Biochemist: What surface does this 90-residue minibinder cover on its target, holo-[acyl-carrier-protein] synthase from Alphaproteobacteria?

Target: MILGIGSDLVSLERIERMAQQYGQRFYDRILTNDEQHFLQKLDPKSQTPYIAKRFAGKEAVSKALGTGFSEGLSFKDIEILNYKNGRPKVCLHGTAIDILNRLSDGAKKTDIAITLTDEPPYAQAMVIISTVS

Starting binder: DDEEEAEKALEEIVRRYAGSDDPAKRALAASAYSIMTFLTLLELAKNAGDEEEYSYSKEYIAKGIRFVREKSDPEVADKAQRRLDALLRQ

The two are predicted to dock like this:
């Protein structure tokens, strides 16, 4: 059963300006420590798309949860990593887990499917949260 | 200044409660992070003339401030509100 759907579209140029103007403060607000460690290892040309995809992904997850970034949800509670094969993976922490548990209301297992793409000048994310039988 | 006061107060909530076993305290920490995040995004949206992000960020800051005021500390909420008001005035 589908519990929620979310999508978001973000300008790469806007993300680049945020990073230029706020630097580390921007990264600290949007990215977890693990996401920042990965960012630091990327070639510079790959950094803006990486950040934009995480920004769009976390926005999409917040919409799929049905709350947006309200009721105690933050960007730090949503972590977007990769499986070994490169597919994006959503990891929820803290309050995000509490929200998901309320949304699933007695379901034993949930799945969060995410796809990320960057096609200049945009990055896009799409998220589906569902029950697993 | 207003930015420093708000950030310091919000960071203290995060530091105190982010790892808490109490879901209510975790939600306070997350709301403090959200306020700080959207205050940054609001300033950027204003400077870029991005009216959609401006309205979006403003809404979430207001919701976060209301949550902090109701669930924790009116003084922290007041500091965050002063920072928001300063950004809206510019």
């Amino acid at each position: 059963m589908i519990l929620g759907i979310g999508s978001d579209l973000v300008s790469l140029e806007r993300i680049e300006r945020m990073a230029q103007q706020y630097g580390q403060r921007f990264y600290d607000r949007i990215l977890t420590n693990d996401e920042q460690h990965f960012l630091q290892k990327l070639d510079p040309k790959s950094q803006t798309p990486y950040i934009a995809k995480r920004f769009a992904g976390k926005e999409a997850v917040s919409k799929a949860l049905g709350t947006g970034f309200s009721e105690g949800l933050s960007f730090k509670d949503i972590e977007i990593l990769n499986y070994k094969n490169g597919r994006p993976k959503v990891c929820l922490h803290g309050t995000a887990i509490d929200i998901l548990n309320r949304l699933s209301d007695g379901a034993k297992k949930t799945d969060i499917a995410i796809t990320l793409t960057d096609e200049p000048p945009y990055a896009q994310a799409m998220v589906i949260i569902s029950t697993v039988s | 200044d207003d930015e420093e006061e708000a950030e310091k107060a919000l960071e203290e909530i995060v530091r105190r409660y982010a790892g808490s076993d109490d879901p209510a305290k975790r939600a306070l920490a997350a709301s403090a992070y959200s306020i700080m995040t959207f205050l940054t995004l609001l300033e950027l949206a204003k400077n870029a003339g991005d009216e959609e992000e401006y309205s979006y960020s403003k809404e979430y800051i207001a919701k976060g401030i209301r949550f902090v005021r109701e669930k924790s500390d009116p003084e922290v909420a007041d500091k965050a509100q002063r920072r928001l008001d300063a950004l809206l005035r510019q």

Structural biologist: It covers a hydrophobic patch on the target's helices, bordered by arginines, and a neighboring loop. The binder's second helix makes most of the contact, flanked by the first and third. All structures and binding effects here come from computation rather than experiment.

Biochemist: What does Tyr33→Ser + Gly64→Asn do to the binder?

Structural biologist: Tyr33, on helix 2, rests against target Lys76; Gly64, on helix 3, has no stable partner. This variant is predicted to bind much more tightly and becomes the current lead. Ser33 only grazes target Ser74, while Asn64 hydrogen-bonds to the target backbone at Phe69 and Glu71. The amide may secure that loop, though neither change is tested alone.

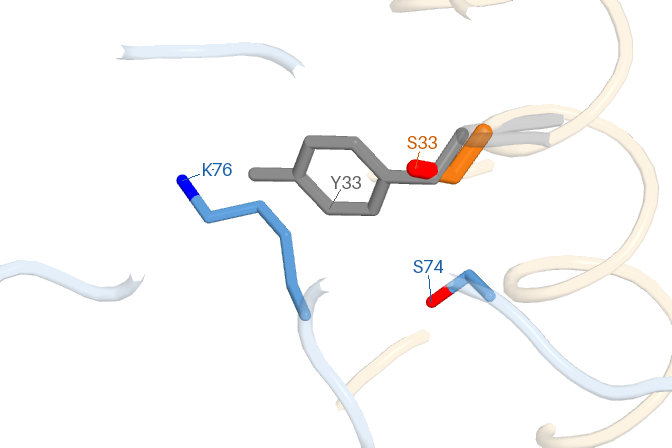
Tyr33→Ser, with the old side chain gray, the new one orange, and target Ser74 and Lys76 blue. These views use one predicted model apiece and draw its polar contacts as dashes; only those that persist from model to model count as bonds in the text.

Biochemist: And Leu44→Tyr on top of that?

Structural biologist: Leu44, on helix 2, touches target Met18, Gln21 and Tyr22. The change is predicted to improve binding greatly, so it is kept. Tyr44 retains Met18 and Tyr22 and reaches target Arg14 and Arg17, probably because a broad ring suits their long side chains.

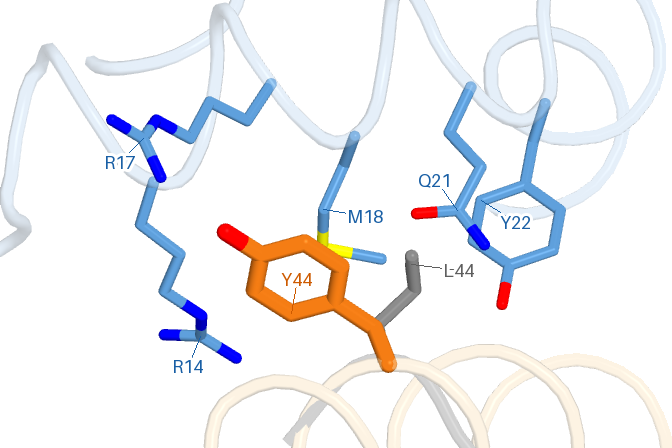
Leu44→Tyr among target Arg14, Arg17, Met18, Gln21 and Tyr22.

Biochemist: What about Glu3→Thr + Lys63→Glu?

Structural biologist: Glu3, on helix 1, forms a salt bridge with target Arg25; Lys63, on helix 3, leans on target Ser70. The pair is predicted to impair binding sharply. Glu63 hydrogen-bonds to Ser70, but Thr3 loses the salt bridge, which may matter more.

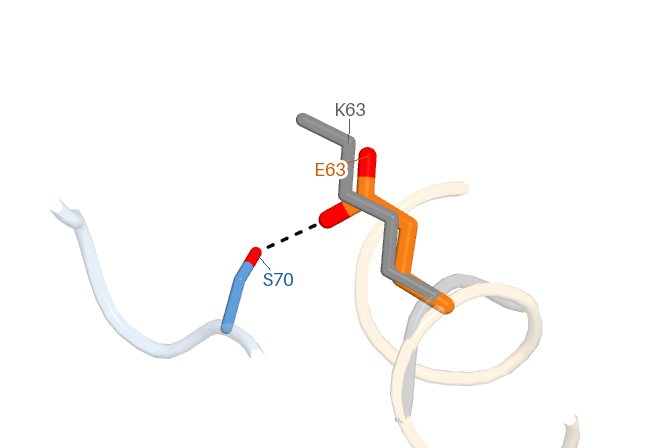
Lys63→Glu beside target Ser70.

Biochemist: How does Val14→Ala + Ser33→Tyr + Tyr44→Ile + Asn64→Gly fare?

Structural biologist: Binder Val14 has no lasting target contact and Ser33 very little, while Tyr44 covers the patch around target Met18 and Asn64 holds the loop backbone. The variant is predicted to bind far more weakly. Ile44 misses both arginines and Gly64 loses the hydrogen bond, plausibly undoing the earlier gains.

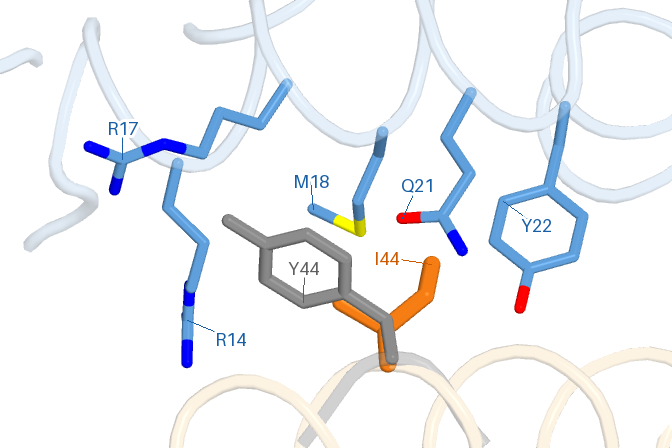
Tyr44→Ile with target Arg14, Arg17, Met18 and Tyr22.

Biochemist: And Thr37→Ala alone?

Structural biologist: Thr37, midway along helix 2, contacts target Arg29 and Phe75 and hydrogen-bonds to the Arg29 backbone. Predicted binding is about the same, and the current lead stays. Ala37 still touches both residues, suggesting the hydroxyl is dispensable.

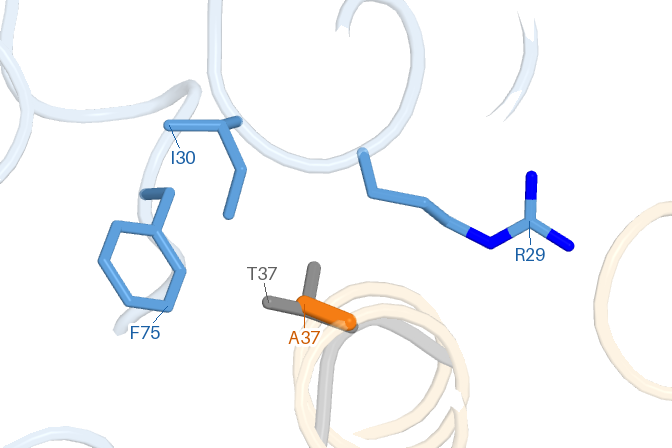
Thr37→Ala near target Arg29, Ile30 and Phe75.

Biochemist: What about its neighbor, Met36→Leu?

Structural biologist: Met36 lies against target Arg29 and hydrogen-bonds to it through its own backbone. Binding is predicted to be essentially unchanged, so methionine remains. Leu36 preserves both interactions, so either hydrophobic side chain seems adequate.

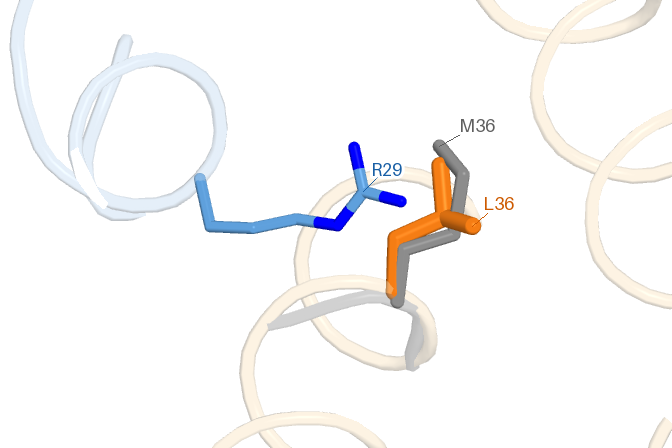
Met36→Leu beside target Arg29.

Biochemist: What happens with Ala27→Leu + Thr37→Ile + Phe38→Glu + Leu41→Gln?

Structural biologist: Along helix 2, Ala27's backbone bonds to target Thr95, Thr37 meets target Arg29 and Phe75, Phe38 touches target Phe69 and Phe75, and Leu41 meets target Met18 and Phe55. Together the changes are predicted to impair binding severely. No reliable placement emerges; burying charged and polar groups in the hydrophobic patch is a likely cause.

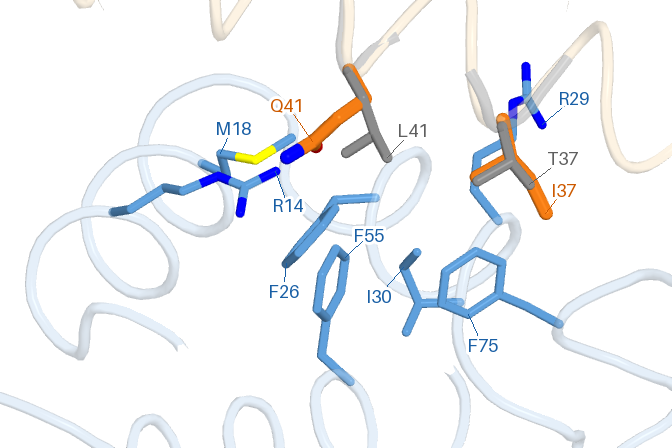
Thr37→Ile + Leu41→Gln, superimposed on the earlier pose, near target Met18, Arg29, Phe55 and Phe75.

Biochemist: And Ala30→Gln + Asn64→Lys?

Structural biologist: Ala30, on helix 2, sits against target Gly72 and Leu73; Asn64 bonds to the backbone of target Phe69. This variant is predicted to bind much more weakly. Its contacts are uncertain, but glutamine may crowd the loop, and lysine may fail to replace the amide's bond.

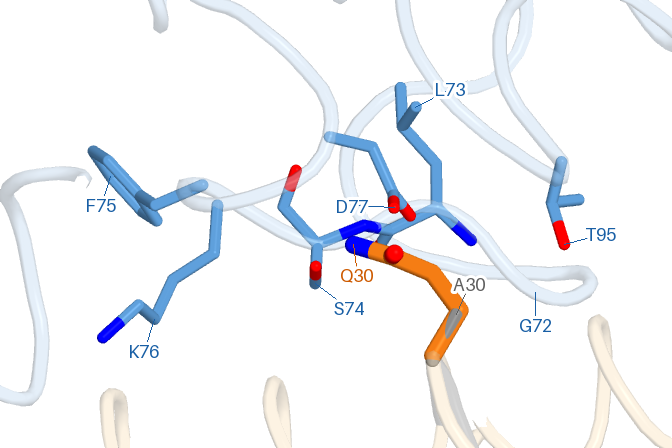
Ala30→Gln, overlaid on the earlier pose, near target Gly72, Leu73 and Ser74.

Biochemist: What of Glu7→Leu + Arg26→Gly + Tyr60→Glu + Lys63→Leu?

Structural biologist: Glu7 pairs with target Arg25 and Arg29, and Arg26 with target Asp98. Tyr60 covers target Gly68 through Ser70, and Lys63 also touches Ser70. The set is predicted to impair binding heavily. The binder's position becomes unclear, perhaps because salt bridges and aromatic packing are removed together.

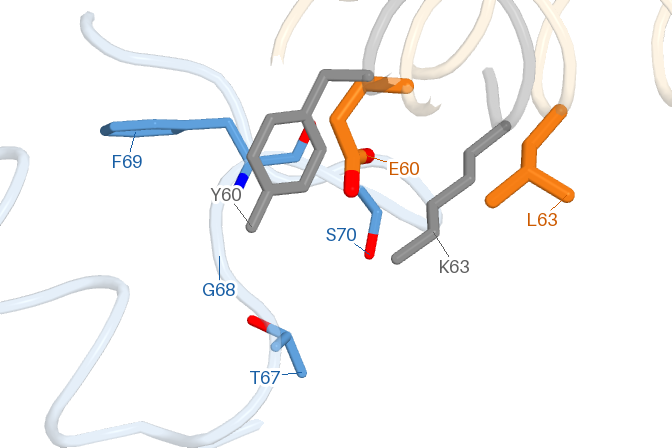
Tyr60→Glu + Lys63→Leu beside target Gly68, Phe69 and Ser70.

Biochemist: How about Arg26→Tyr + Ser34→Thr + Lys63→Gln + Phe67→Arg?

Structural biologist: Arg26 engages target Thr95 and Asp98, Ser34 bonds to the backbone of target Leu73, and Lys63 and Phe67 rest on target Ser70 and Glu71, respectively. The variant is predicted to bind far more weakly. Without a dependable structure, I can only suspect the missing Asp98 salt bridge or a disturbed fit along the loop.

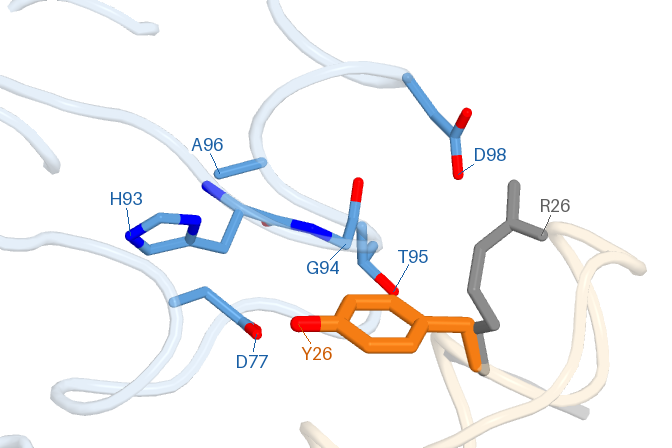
Arg26→Tyr, placed on the earlier pose, near target Gly94, Thr95 and Asp98.

Biochemist: And Glu3→Gln + Thr37→Ser?

Structural biologist: Glu3 pairs with target Arg25, and Thr37 sits against target Arg29 and Phe75. These changes are predicted to impair binding. Ser37 keeps threonine's contacts, whereas Gln3 only brushes Arg25. Since position 37 tolerates alanine, the lost charge is the likelier cause, despite new salt bridges elsewhere.

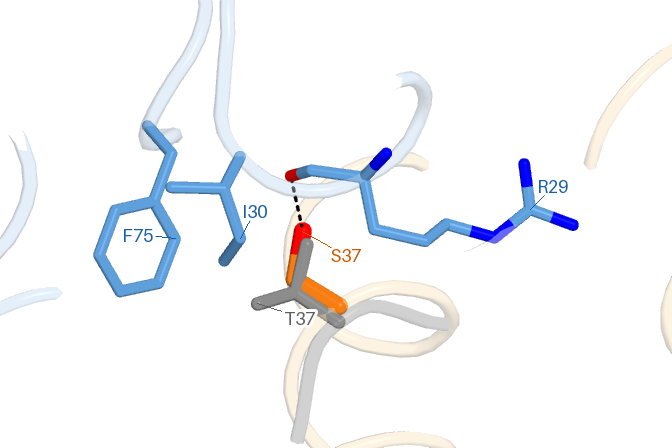
Thr37→Ser with target Arg29, Ile30 and Phe75.

Biochemist: What comes of Glu7→Val + Ala30→Tyr + Thr40→Gln + Tyr44→Asp?

Structural biologist: Glu7 bridges to target arginines, Ala30 adjoins the target loop, and Thr40 and Tyr44 both touch target Tyr22. This combination is predicted to bind much more weakly. It has no trustworthy pose. Bulk at position 30, the lost acid at 7 and the lost ring at 44 could each contribute.

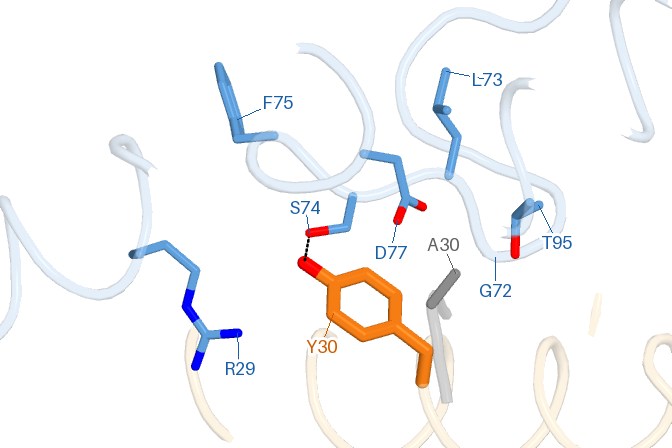
Ala30→Tyr near target Gly72, Leu73, Ser74 and Asp77.

Biochemist: And Glu3→Asp + Leu41→Phe + Asn64→Gly + Phe67→Ser?

Structural biologist: Glu3 pairs with target Arg25, Leu41 contacts target Met18 and Phe55, and Asn64 and Phe67 hold the target loop. The changes are predicted to impair binding greatly. Asp3 keeps the salt bridge, and Phe41 adds target Phe26, Ile30 and Phe75, but Gly64 and Ser67 release the loop. That loss may dominate, or Phe41 may fit too snugly.

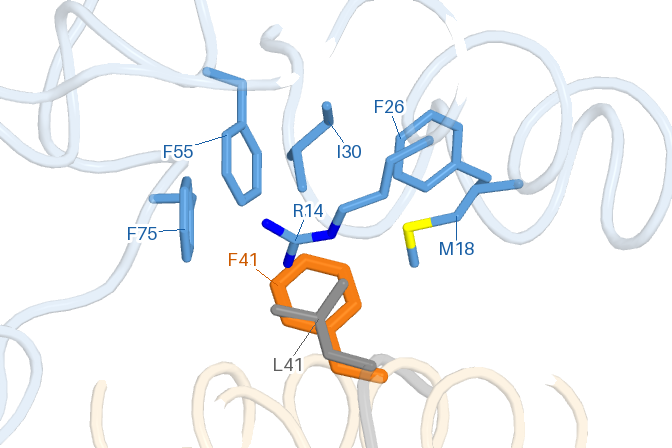
Leu41→Phe among target Met18, Phe26, Ile30, Phe55 and Phe75.

Biochemist: What does Glu53→Ile do?

Structural biologist: Glu53, on helix 3, lies against target Arg14 in a salt bridge. Predicted binding hardly moves, and the change is not adopted. Ile53 touches target Arg14 and Met18 while binder Asp50 picks up a bridge to Arg14, which may compensate.

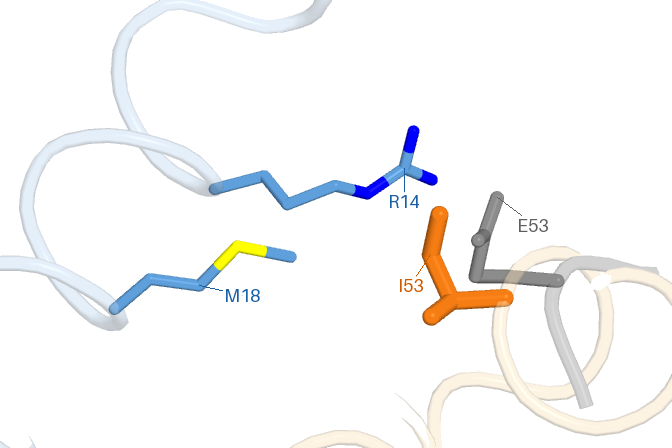
Glu53→Ile beside target Arg14 and Met18.

Biochemist: And Thr40→Lys + Tyr56→Trp?

Structural biologist: Thr40 touches target Tyr22; Tyr56, on helix 3, hydrogen-bonds to target Glu59. The variant is predicted to bind far more weakly. Its interface is unresolved, but lysine would bring positive charge near target arginines, and tryptophan is bulkier and lacks tyrosine's hydroxyl.

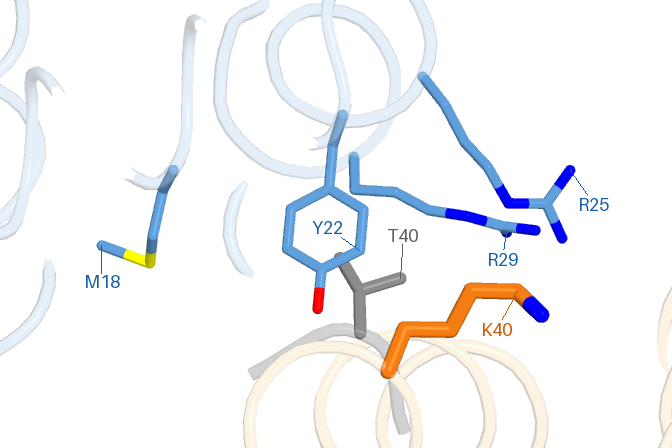
Thr40→Lys near target Met18, Tyr22, Arg25 and Arg29.

Biochemist: What about Ala27→His + Ala30→Tyr?

Structural biologist: Ala27's backbone bonds to target Thr95, and Ala30 nestles against target Gly72 and Leu73. Enlarging both is predicted to impair binding severely. No convincing arrangement appears, possibly because the rings hold helix 2 away from the target.

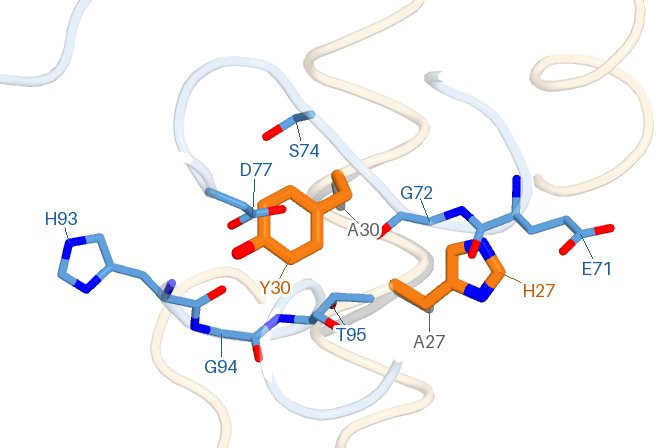
Ala27→His + Ala30→Tyr, overlaid on the earlier pose, near target Gly72, Asp77 and Thr95.

Biochemist: How does Glu53→Arg compare?

Structural biologist: In the current lead, Glu53 still pairs with target Arg14. With the charge reversed, the binder is predicted to bind much more weakly. Arg53 gains salt bridges to target Asp8 and Glu59 and a bond to the backbone of target Leu9, yet sits close to Arg14. Because neutral isoleucine is tolerated, repulsion is a likelier explanation than the lost pairing.

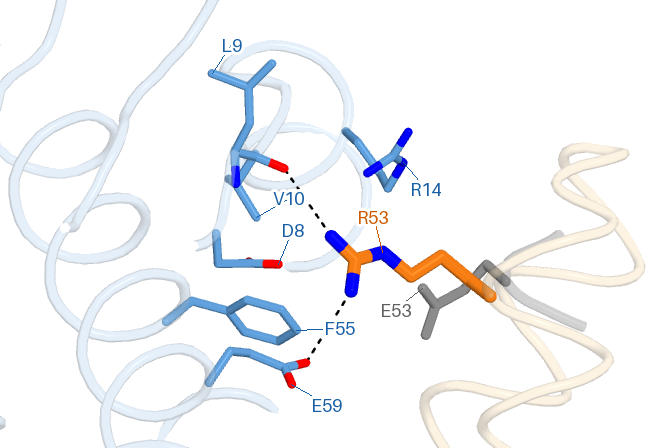
Glu53→Arg with target Asp8, Leu9, Arg14 and Glu59.

Biochemist: And Ala30→Gly + Phe38→His + Tyr56→Lys + Lys63→Ser?

Structural biologist: Ala30 touches target Gly72 and Leu73, Phe38 meets target Phe69 and Phe75, Tyr56 bonds to target Glu59, and Lys63 leans on target Ser70. This variant is predicted to bind more tightly and becomes the current lead. Lys56 forms a salt bridge with Glu59, His38 keeps both aromatic partners, and Gly30 and Ser63 only skim the surface. The new charge pair or extra room at position 30 may help, but their effects cannot be separated.

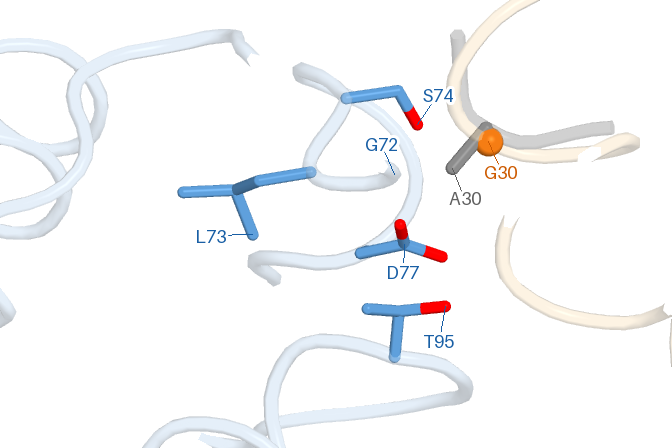
Ala30→Gly beside target Gly72, Leu73, Ser74 and Asp77.

Biochemist: From there, what about Glu7→Met + Ala27→Leu + Gly30→Pro + Tyr60→Phe?

Structural biologist: Glu7 pairs with target Arg29, Ala27 bonds to target Thr95, Gly30 grazes the loop, and Tyr60 covers target Gly68 and Phe69. The changes are predicted to impair binding greatly. The pose is too uncertain to assign contacts, though proline could distort helix 2 and methionine cannot form the salt bridge.

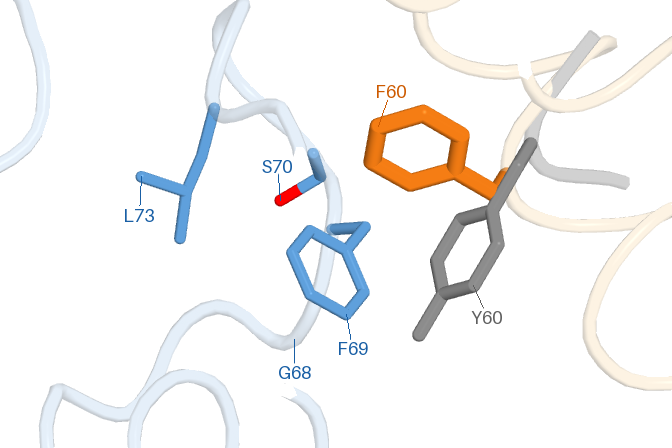
Tyr60→Phe near target Gly68, Phe69, Ser70 and Leu73.

Biochemist: Which design comes out best overall?

Structural biologist: The one carrying Ala30→Gly + Tyr33→Ser + Phe38→His + Leu44→Tyr + Tyr56→Lys + Lys63→Ser + Gly64→Asn. It is predicted to bind far more tightly than the starting binder, with a confidently modelled interface.

Its sequence: DDEEEAEKALEEIVRRYAGSDDPAKRALAGSASSIMTHLTLLEYAKNAGDEEEYSKSKEYIASNIRFVREKSDPEVADKAQRRLDALLRQ

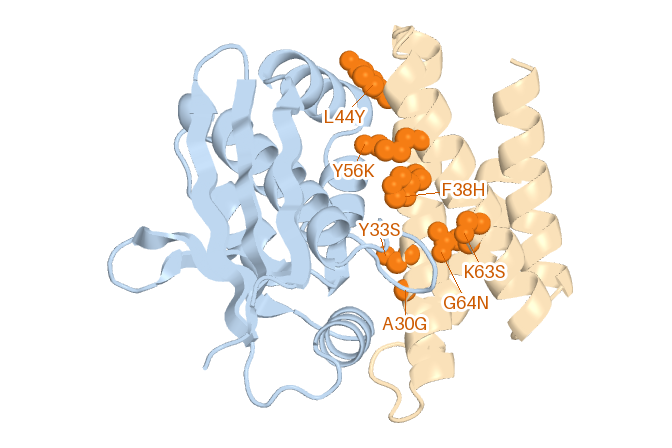
The final complex, with the target pale blue, the binder pale orange, and side chains that differ from the start as orange spheres.

Biochemist: So what does this target want from a binder?

Structural biologist: The predictions favor a helix fitted closely to the hydrophobic patch, with a ring at binder position 38 against target Phe69 and Phe75, leucine at 41 against target Met18 and Phe55, and tyrosine at 44 reaching target Arg14 and Arg17. That tyrosine is the only gain traced to a single change. Along the target loop, they favor backbone hydrogen bonds from binder Ser31, Ser34 and Asn64, with aromatic cover from Tyr60 and Phe67.

Around the edge, they favor complementary charges: acids at binder positions 3 and 7 for target Arg25 and Arg29, arginine at 26 for target Asp98, and lysine at 56 for target Glu59. Binder positions 36, 37 and 53 allow some latitude.

The predictions argue against positive charge at 53 and, less certainly because those changes come in groups, against bulk at 27 and 30, charge in the hydrophobic center, and giving up Asn64's hold on the loop.